# A nanobody against a colicin D immunity protein domain

The surface covered by this binder was mostly helical, with a few loop residues, and mixed acidic side chains with aliphatic and aromatic ones. It belonged to a colicin D immunity protein domain-containing protein from Synergistes jonesii.

Target sequence: MEEVIETKAGIQFKEMCEKLVAGELSAKDFAHQYLDLWDGEYDQISEWEYNTYLDDLIMSVSLYEPDPNVYEAEKEDGLLNDDALLADVKKYLEVYREAKNKSDFISHAQNGLFQ

Starting nanobody: DVQLVESGGGLVQPGGSLRLSCAASGRTSSLLAFGWFRQAPGKEREFVVAISWDGSTNDAVSLEGRFTISRDNAKNTVYLQINSLRPEDTAVYYCASNFSRLKRASPYPSRYRYWGQGTLVTVSS

Every structure and outcome here was computed, and none was checked by experiment. Numbering runs sequentially along each chain, without an antibody scheme. Each step mutated the running best, which was replaced only by a predicted improvement.

## 1. Positions 104 and 107

The first step changed R to K at position 104 and P to E at position 107, both in CDR3. The starting design had no reliable pose from which to read contacts.

The pair was predicted to strengthen binding greatly and was kept. K104 lay against the target's D77, and the backbone of E107 hydrogen-bonded to the target's E74. Removing proline may have freed a backbone NH for that bond, though neither mutation was tested alone.

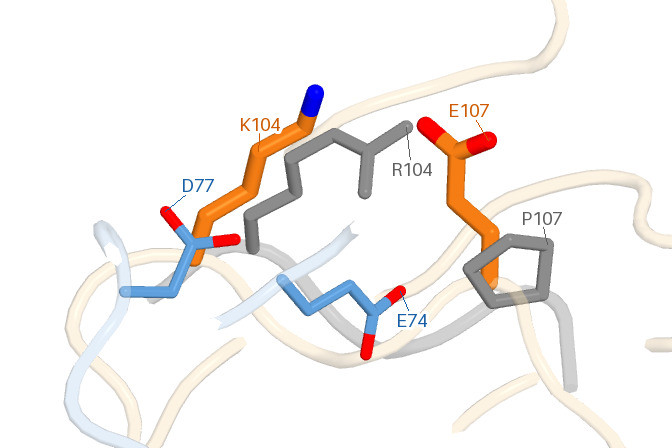
R to K at 104 and P to E at 107 near the target's E74 and D77, with old side chains gray, new ones orange and target residues blue. Dashes in these pictures mark polar contacts in a single prediction; some don't hold up in repeat predictions, and the text doesn't count them.

## 2. Positions 102 and 114

In CDR3, L became K at position 102 and Y became R at position 114. L102 had rested on the target's L63, D77, G78 and L79, while Y114 had packed against and hydrogen-bonded to its D39.

The variant was modelled to associate far less readily than the running best. No dependable pose remained. Placing a charge among leucines or losing the tyrosine contact could each explain this.

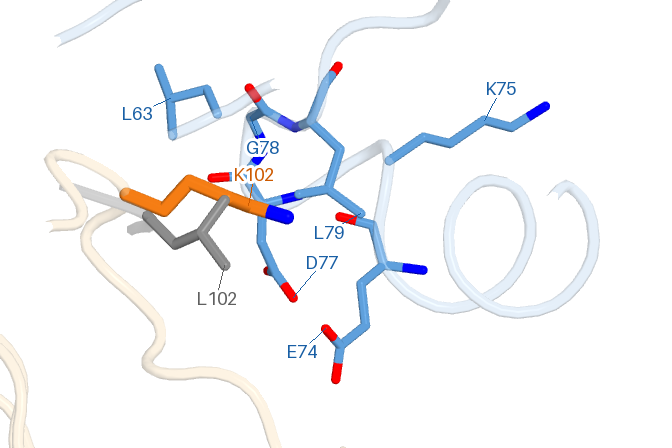
L to K at 102, overlaid on the earlier pose near the target's L63, D77, G78 and L79.

## 3. Positions 102 and 113

Next came L to M at position 102 and R to K at position 113. L102 sat in the patch just described. R113, also in CDR3, had formed salt bridges with the target's D36 and D39, packed on its L35 and hydrogen-bonded to the L35 backbone.

Predicted binding was about as tight as before, so the running best stayed. M102 touched the target's L63, E74, D77 and L79. K113 kept only the D39 bridge, and the binder's R111 left the target's L79. Preserving hydrophobicity and charge apparently sufficed.

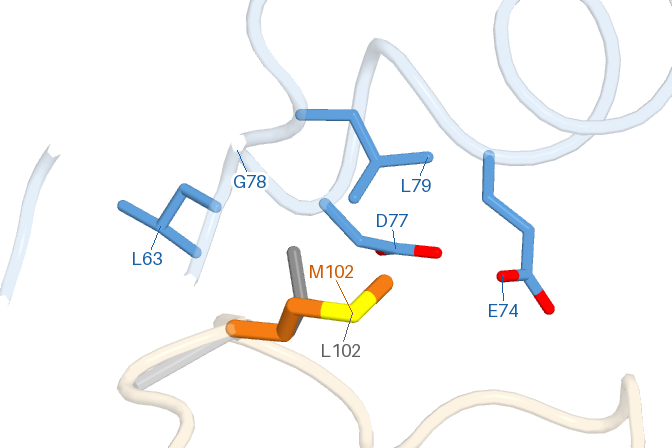
L to M at 102 beside the target's L63, E74, D77 and L79.

## 4. Positions 27 and 107

This step put R to K at position 27, in CDR1, together with E to R at position 107. R27 had bridged to the target's D39 and leaned on its Y42, and E107 had made the backbone bond to its E74.

Expected affinity came out behind the running best. K27 still met Y42 but lost the salt bridge, while R107 kept the backbone bond. The missing bridge was one plausible cause.

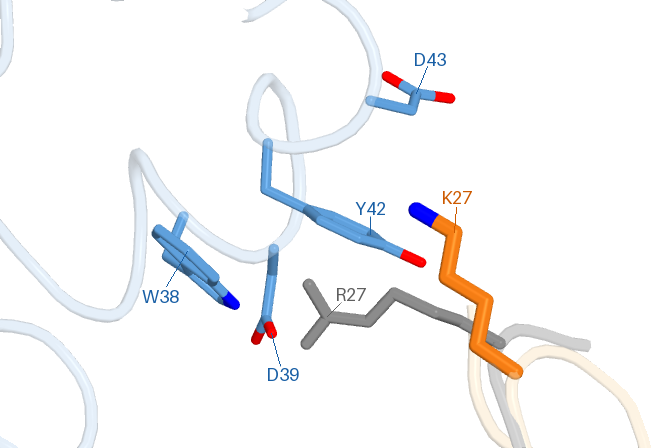
R to K at 27 near the target's D39 and Y42.

## 5. Positions 107 and 108

Here E returned to P at position 107, and Y became R at position 108. Next to the backbone bond from E107, Y108 had lain across the target's V70, A73 and E74.

Put simply, the binder was predicted to stick far less tightly. It had no credible pose. Proline cannot donate a backbone hydrogen bond and arginine lacks an aromatic ring, so either might have been responsible.

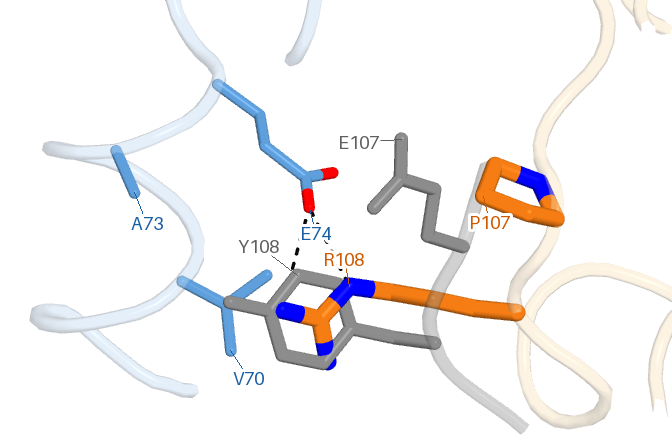
E to P at 107 and Y to R at 108 by the target's V70, A73 and E74.

## 6. Position 111

A single mutation changed R to Y at position 111 in CDR3. R111 had hydrogen-bonded to the backbone of the target's S62 and Y64, bridged to its E65 and packed against its V70 and L79.

The prediction was that binding weakened severely. The pose became uncertain, probably because tyrosine could supply neither arginine's charge nor its several hydrogen-bond donors.

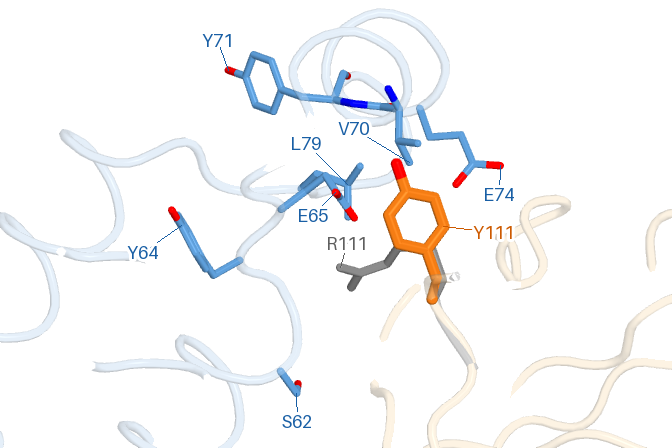
R to Y at 111, overlaid on the earlier pose near the target's S62, Y64, E65, V70 and L79.

## 7. Position 29

In CDR1, S became I at position 29. The serine had made no consistent contact with the target.

This variant was modelled to associate more readily and became the running best. I29 made no consistent contact either. However, the binder's framework residue D1 gained hydrogen bonds to the target's W38 and D39 and packed on its Y42. The binder's R27 left Y42, and its F99 left the target's L35 and S62. The effect seemed indirect, perhaps through loop shape.

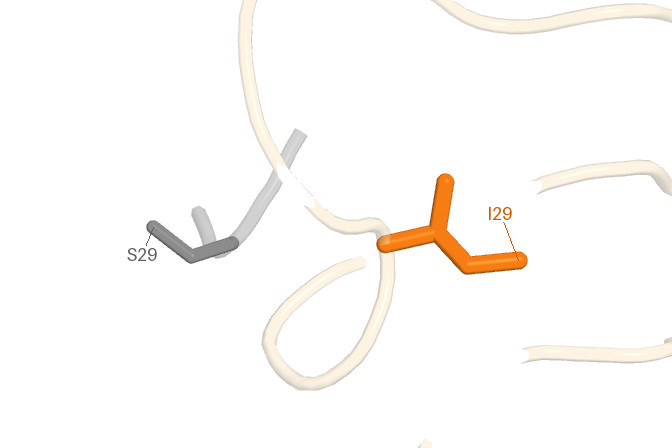
S to I at 29, with the old binder overlaid on the new pose and no target residue near enough to draw.

## 8. Positions 99 and 114

Two CDR3 aromatics changed: F to W at position 99 and Y to S at position 114. F99 had packed against the target's I58 and M59, and Y114 had held its D39.

Predicted binding was much looser, with no trustworthy pose. Tryptophan may have crowded the hydrophobic patch, or serine may have been too short to reach D39.

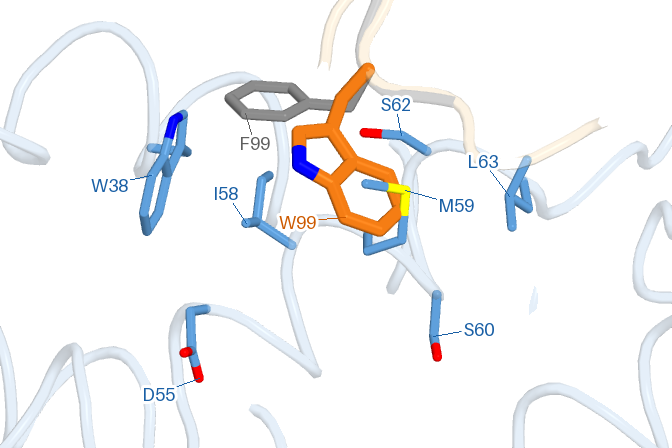
F to W at 99, overlaid on the earlier pose near the target's I58 and M59.

## 9. Position 98

Near the start of CDR3, N became G at position 98. N98 had only grazed the target's S62.

Computed affinity fell far behind the running best. G98 made no lasting contact. The binder's D1 traded its hydrogen bonds for simple packing on the target's D39, R27 returned to the target's Y42, and R101 left the target's L63. Glycine's flexibility may have unsettled the loop.

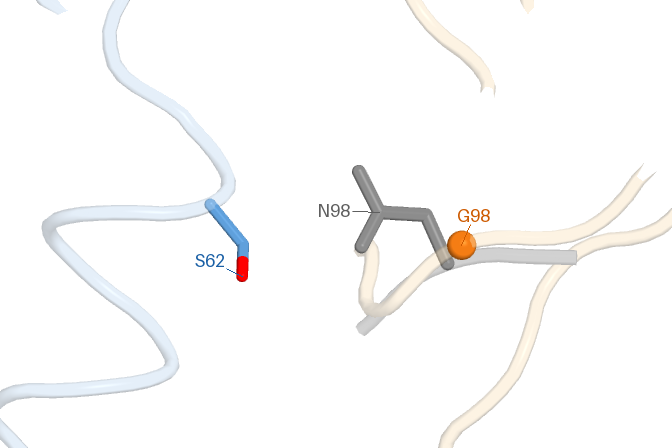
N to G at 98 beside the target's S62.

## 10. Position 100

The next mutation was S to D at position 100 in CDR3. S100 had lightly brushed the target's M59 and L63.

The binder was expected to stick much less tightly. D100 brushed only L63, and the binder's D1 lost its hold on the target's W38, D39 and Y42, while R27 regained Y42. A carboxylate probably suited this hydrophobic spot on an acidic surface poorly.

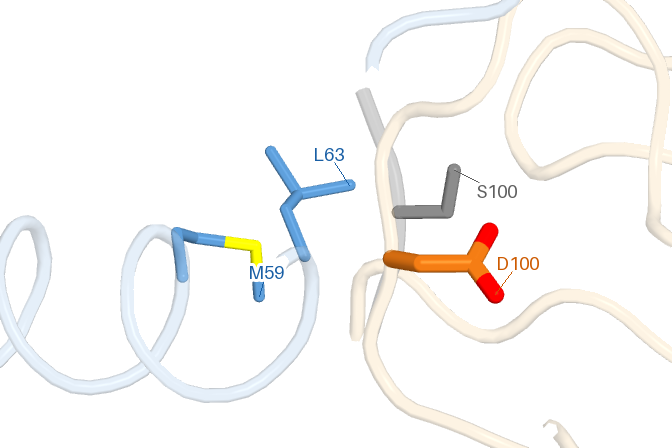
S to D at 100 near the target's M59 and L63.

## 11. Positions 31 and 53

This step combined L to I at position 31 in CDR1 with W to P at position 53 in CDR2. L31 had skimmed the target's Y50 and M59, and W53 had made no steady contact.

The pair was predicted to strengthen binding and was carried forward. I31 skimmed the same residues, P53 still made no steady contact, and the binder's F99 regained the target's S62. These small changes did not clearly explain the gain.

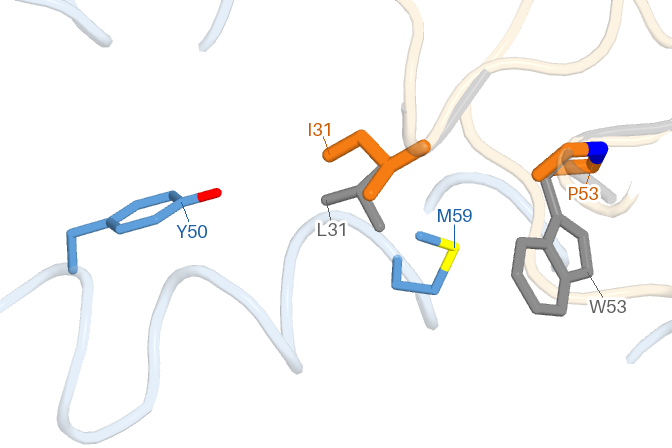
L to I at 31 and W to P at 53, with the target's Y50 and M59.

## 12. Positions 98 and 99

Here N became P at position 98 and F became L at position 99. N98 had grazed the target's S62, and F99 had covered its I58, M59 and S62.

The variant was modelled to associate far less readily. No convincing pose emerged. Proline may have distorted CDR3, or leucine may have covered the patch incompletely.

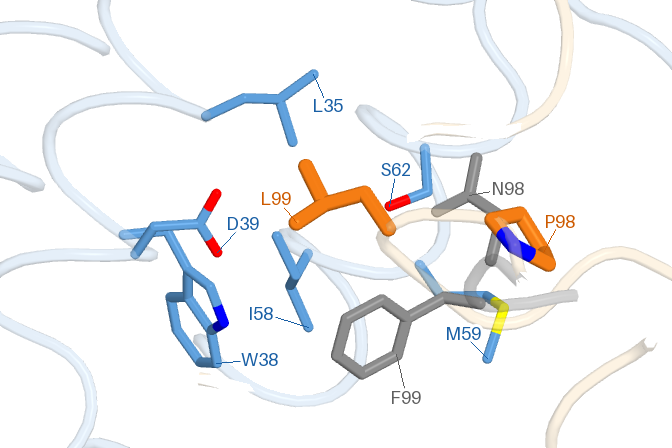
N to P at 98 and F to L at 99, overlaid on the earlier pose near the target's I58, M59 and S62.

## 13. Positions 27 and 107

The mutations were R to W at position 27 and E to H at position 107. By now R27 only brushed the target's W38, Y42 and Y50, while E107 retained its backbone bond to the target's E74.

Predicted binding was far looser. W27 packed against all three aromatics, but H107 lost the bond. The binder's F99 and K104 left the target's S62 and D77 respectively, although L102 gained the target's L79 and K103 made a backbone bond with D77. The added aromatic packing apparently did not offset a shifted CDR3.

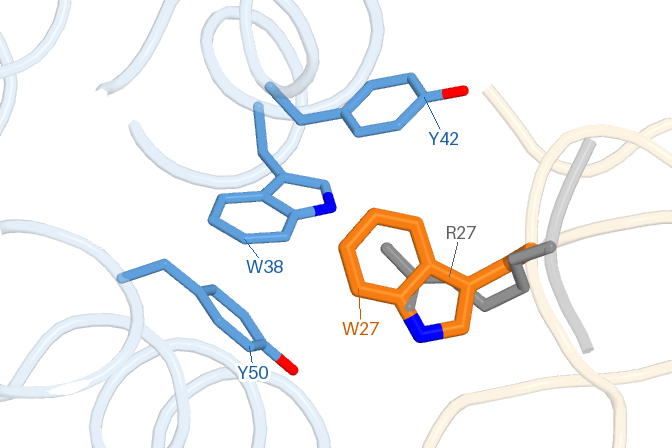
R to W at 27 among the target's W38, Y42 and Y50.

## 14. Position 110

In CDR3, S became L at position 110. The serine had made only glancing contact with the target's V70.

Expected affinity came out far behind, and the pose was no longer reliable. The old contact explained little, but leucine may have been too bulky beside the binder's R111.

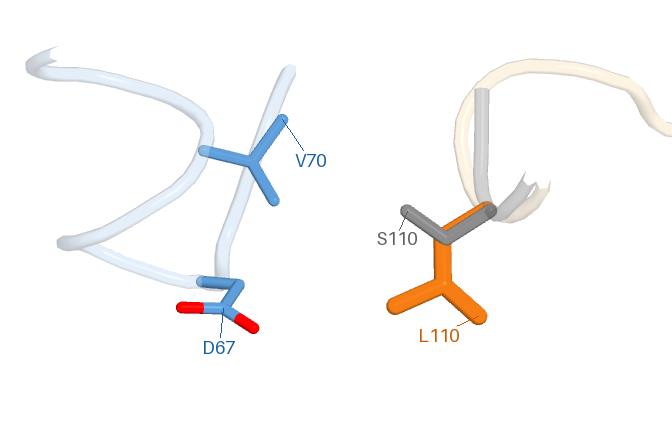
S to L at 110, overlaid on the earlier pose near the target's D67 and V70.

## 15. Positions 101 and 113

Two CDR3 arginines changed: R to L at position 101 and R to S at position 113. R101 had lain on the target's M59 and L63, and R113 had engaged its L35, D36 and D39.

The binder was predicted to stick far less tightly. It had no settled pose, plausibly because it lost two positive charges facing an acidic surface.

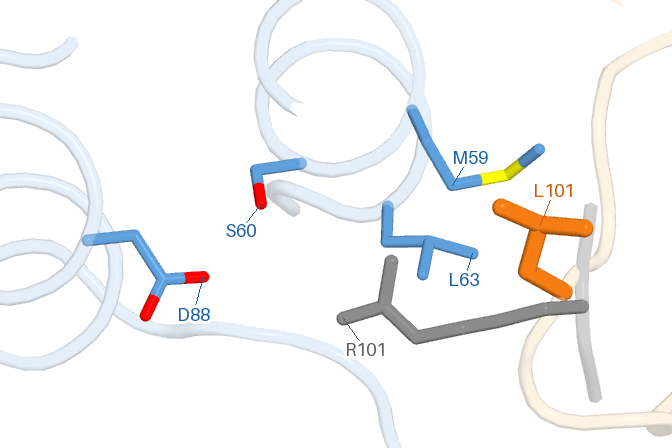
R to L at 101, overlaid on the earlier pose near the target's M59, L63 and D88.

## 16. Position 113

This time R became M at position 113 alone, replacing the side chain that had bridged to the target's D36 and D39.

The prediction was a large loss of binding, with no dependable pose. Methionine is long but uncharged. Since lysine had been tolerated in step 3, positive charge was probably what mattered.

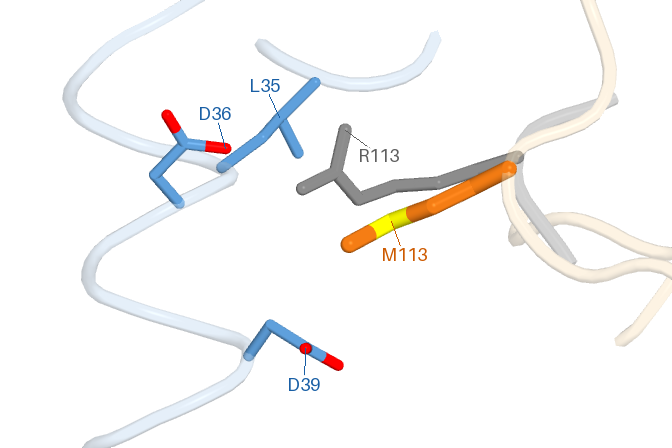
R to M at 113 by the target's L35, D36 and D39.

## 17. Positions 100 and 106

Two CDR3 serines changed: S to W at position 100 and S to K at position 106. S100 had brushed the target's M59 and L63, and S106 had hydrogen-bonded to its E74.

The variant was modelled to associate far less readily. Its pose was uncertain, perhaps from crowding by tryptophan or from losing the short serine hydrogen bond.

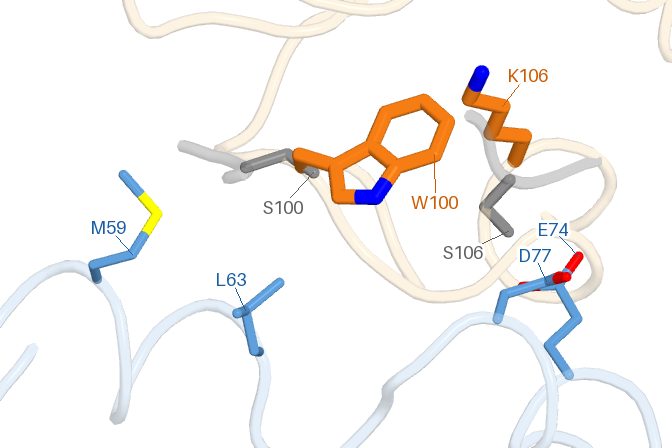
S to W at 100 and S to K at 106, overlaid on the earlier pose near the target's M59, L63 and E74.

## What the predictions favored

The best design came from step 11 and carried I29, I31, P53, K104 and E107. It had a confidently modelled interface and far stronger predicted binding than the start.

Final sequence: DVQLVESGGGLVQPGGSLRLSCAASGRTISILAFGWFRQAPGKEREFVVAISPDGSTNDAVSLEGRFTISRDNAKNTVYLQINSLRPEDTAVYYCASNFSRLKKASEYPSRYRYWGQGTLVTVSS

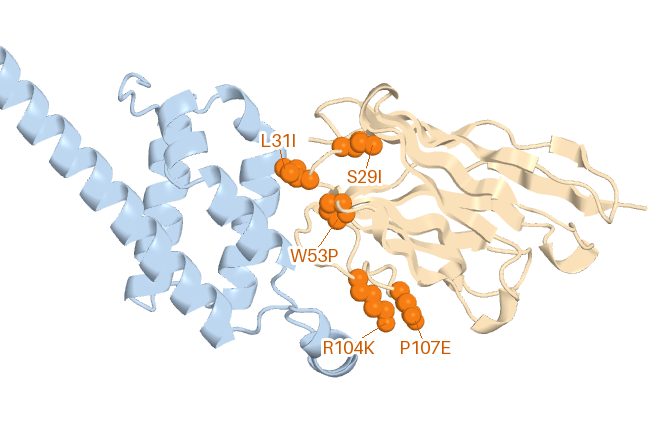
The whole final complex, with the target pale blue, the binder pale orange and side chains that differ from the start as orange spheres.

CDR3 carried most of the interface. The predictions favored arginine at binder position 111, facing the target's E65 and nearby backbone, and a positive charge at 113, facing its D36 and D39. They also favored keeping the binder's F99, R101 and L102 (or methionine there) around the target's I58, M59 and L63, with Y108 on the target's V70 and Y114 on its D39, although these were mutated only in pairs. The binder's S106 and the backbone at 107 held the target's E74, K104 met its D77, and D1 reached its W38, D39 and Y42.

The predictions argued against uncharged replacements at binder positions 111 and 113, glycine at 98, aspartate at 100, leucine at 110 and, less certainly, proline at 107. Lightly touching CDR3 residues were not free to vary, whereas CDR1 and CDR2 mutations with little direct contact could improve predicted binding.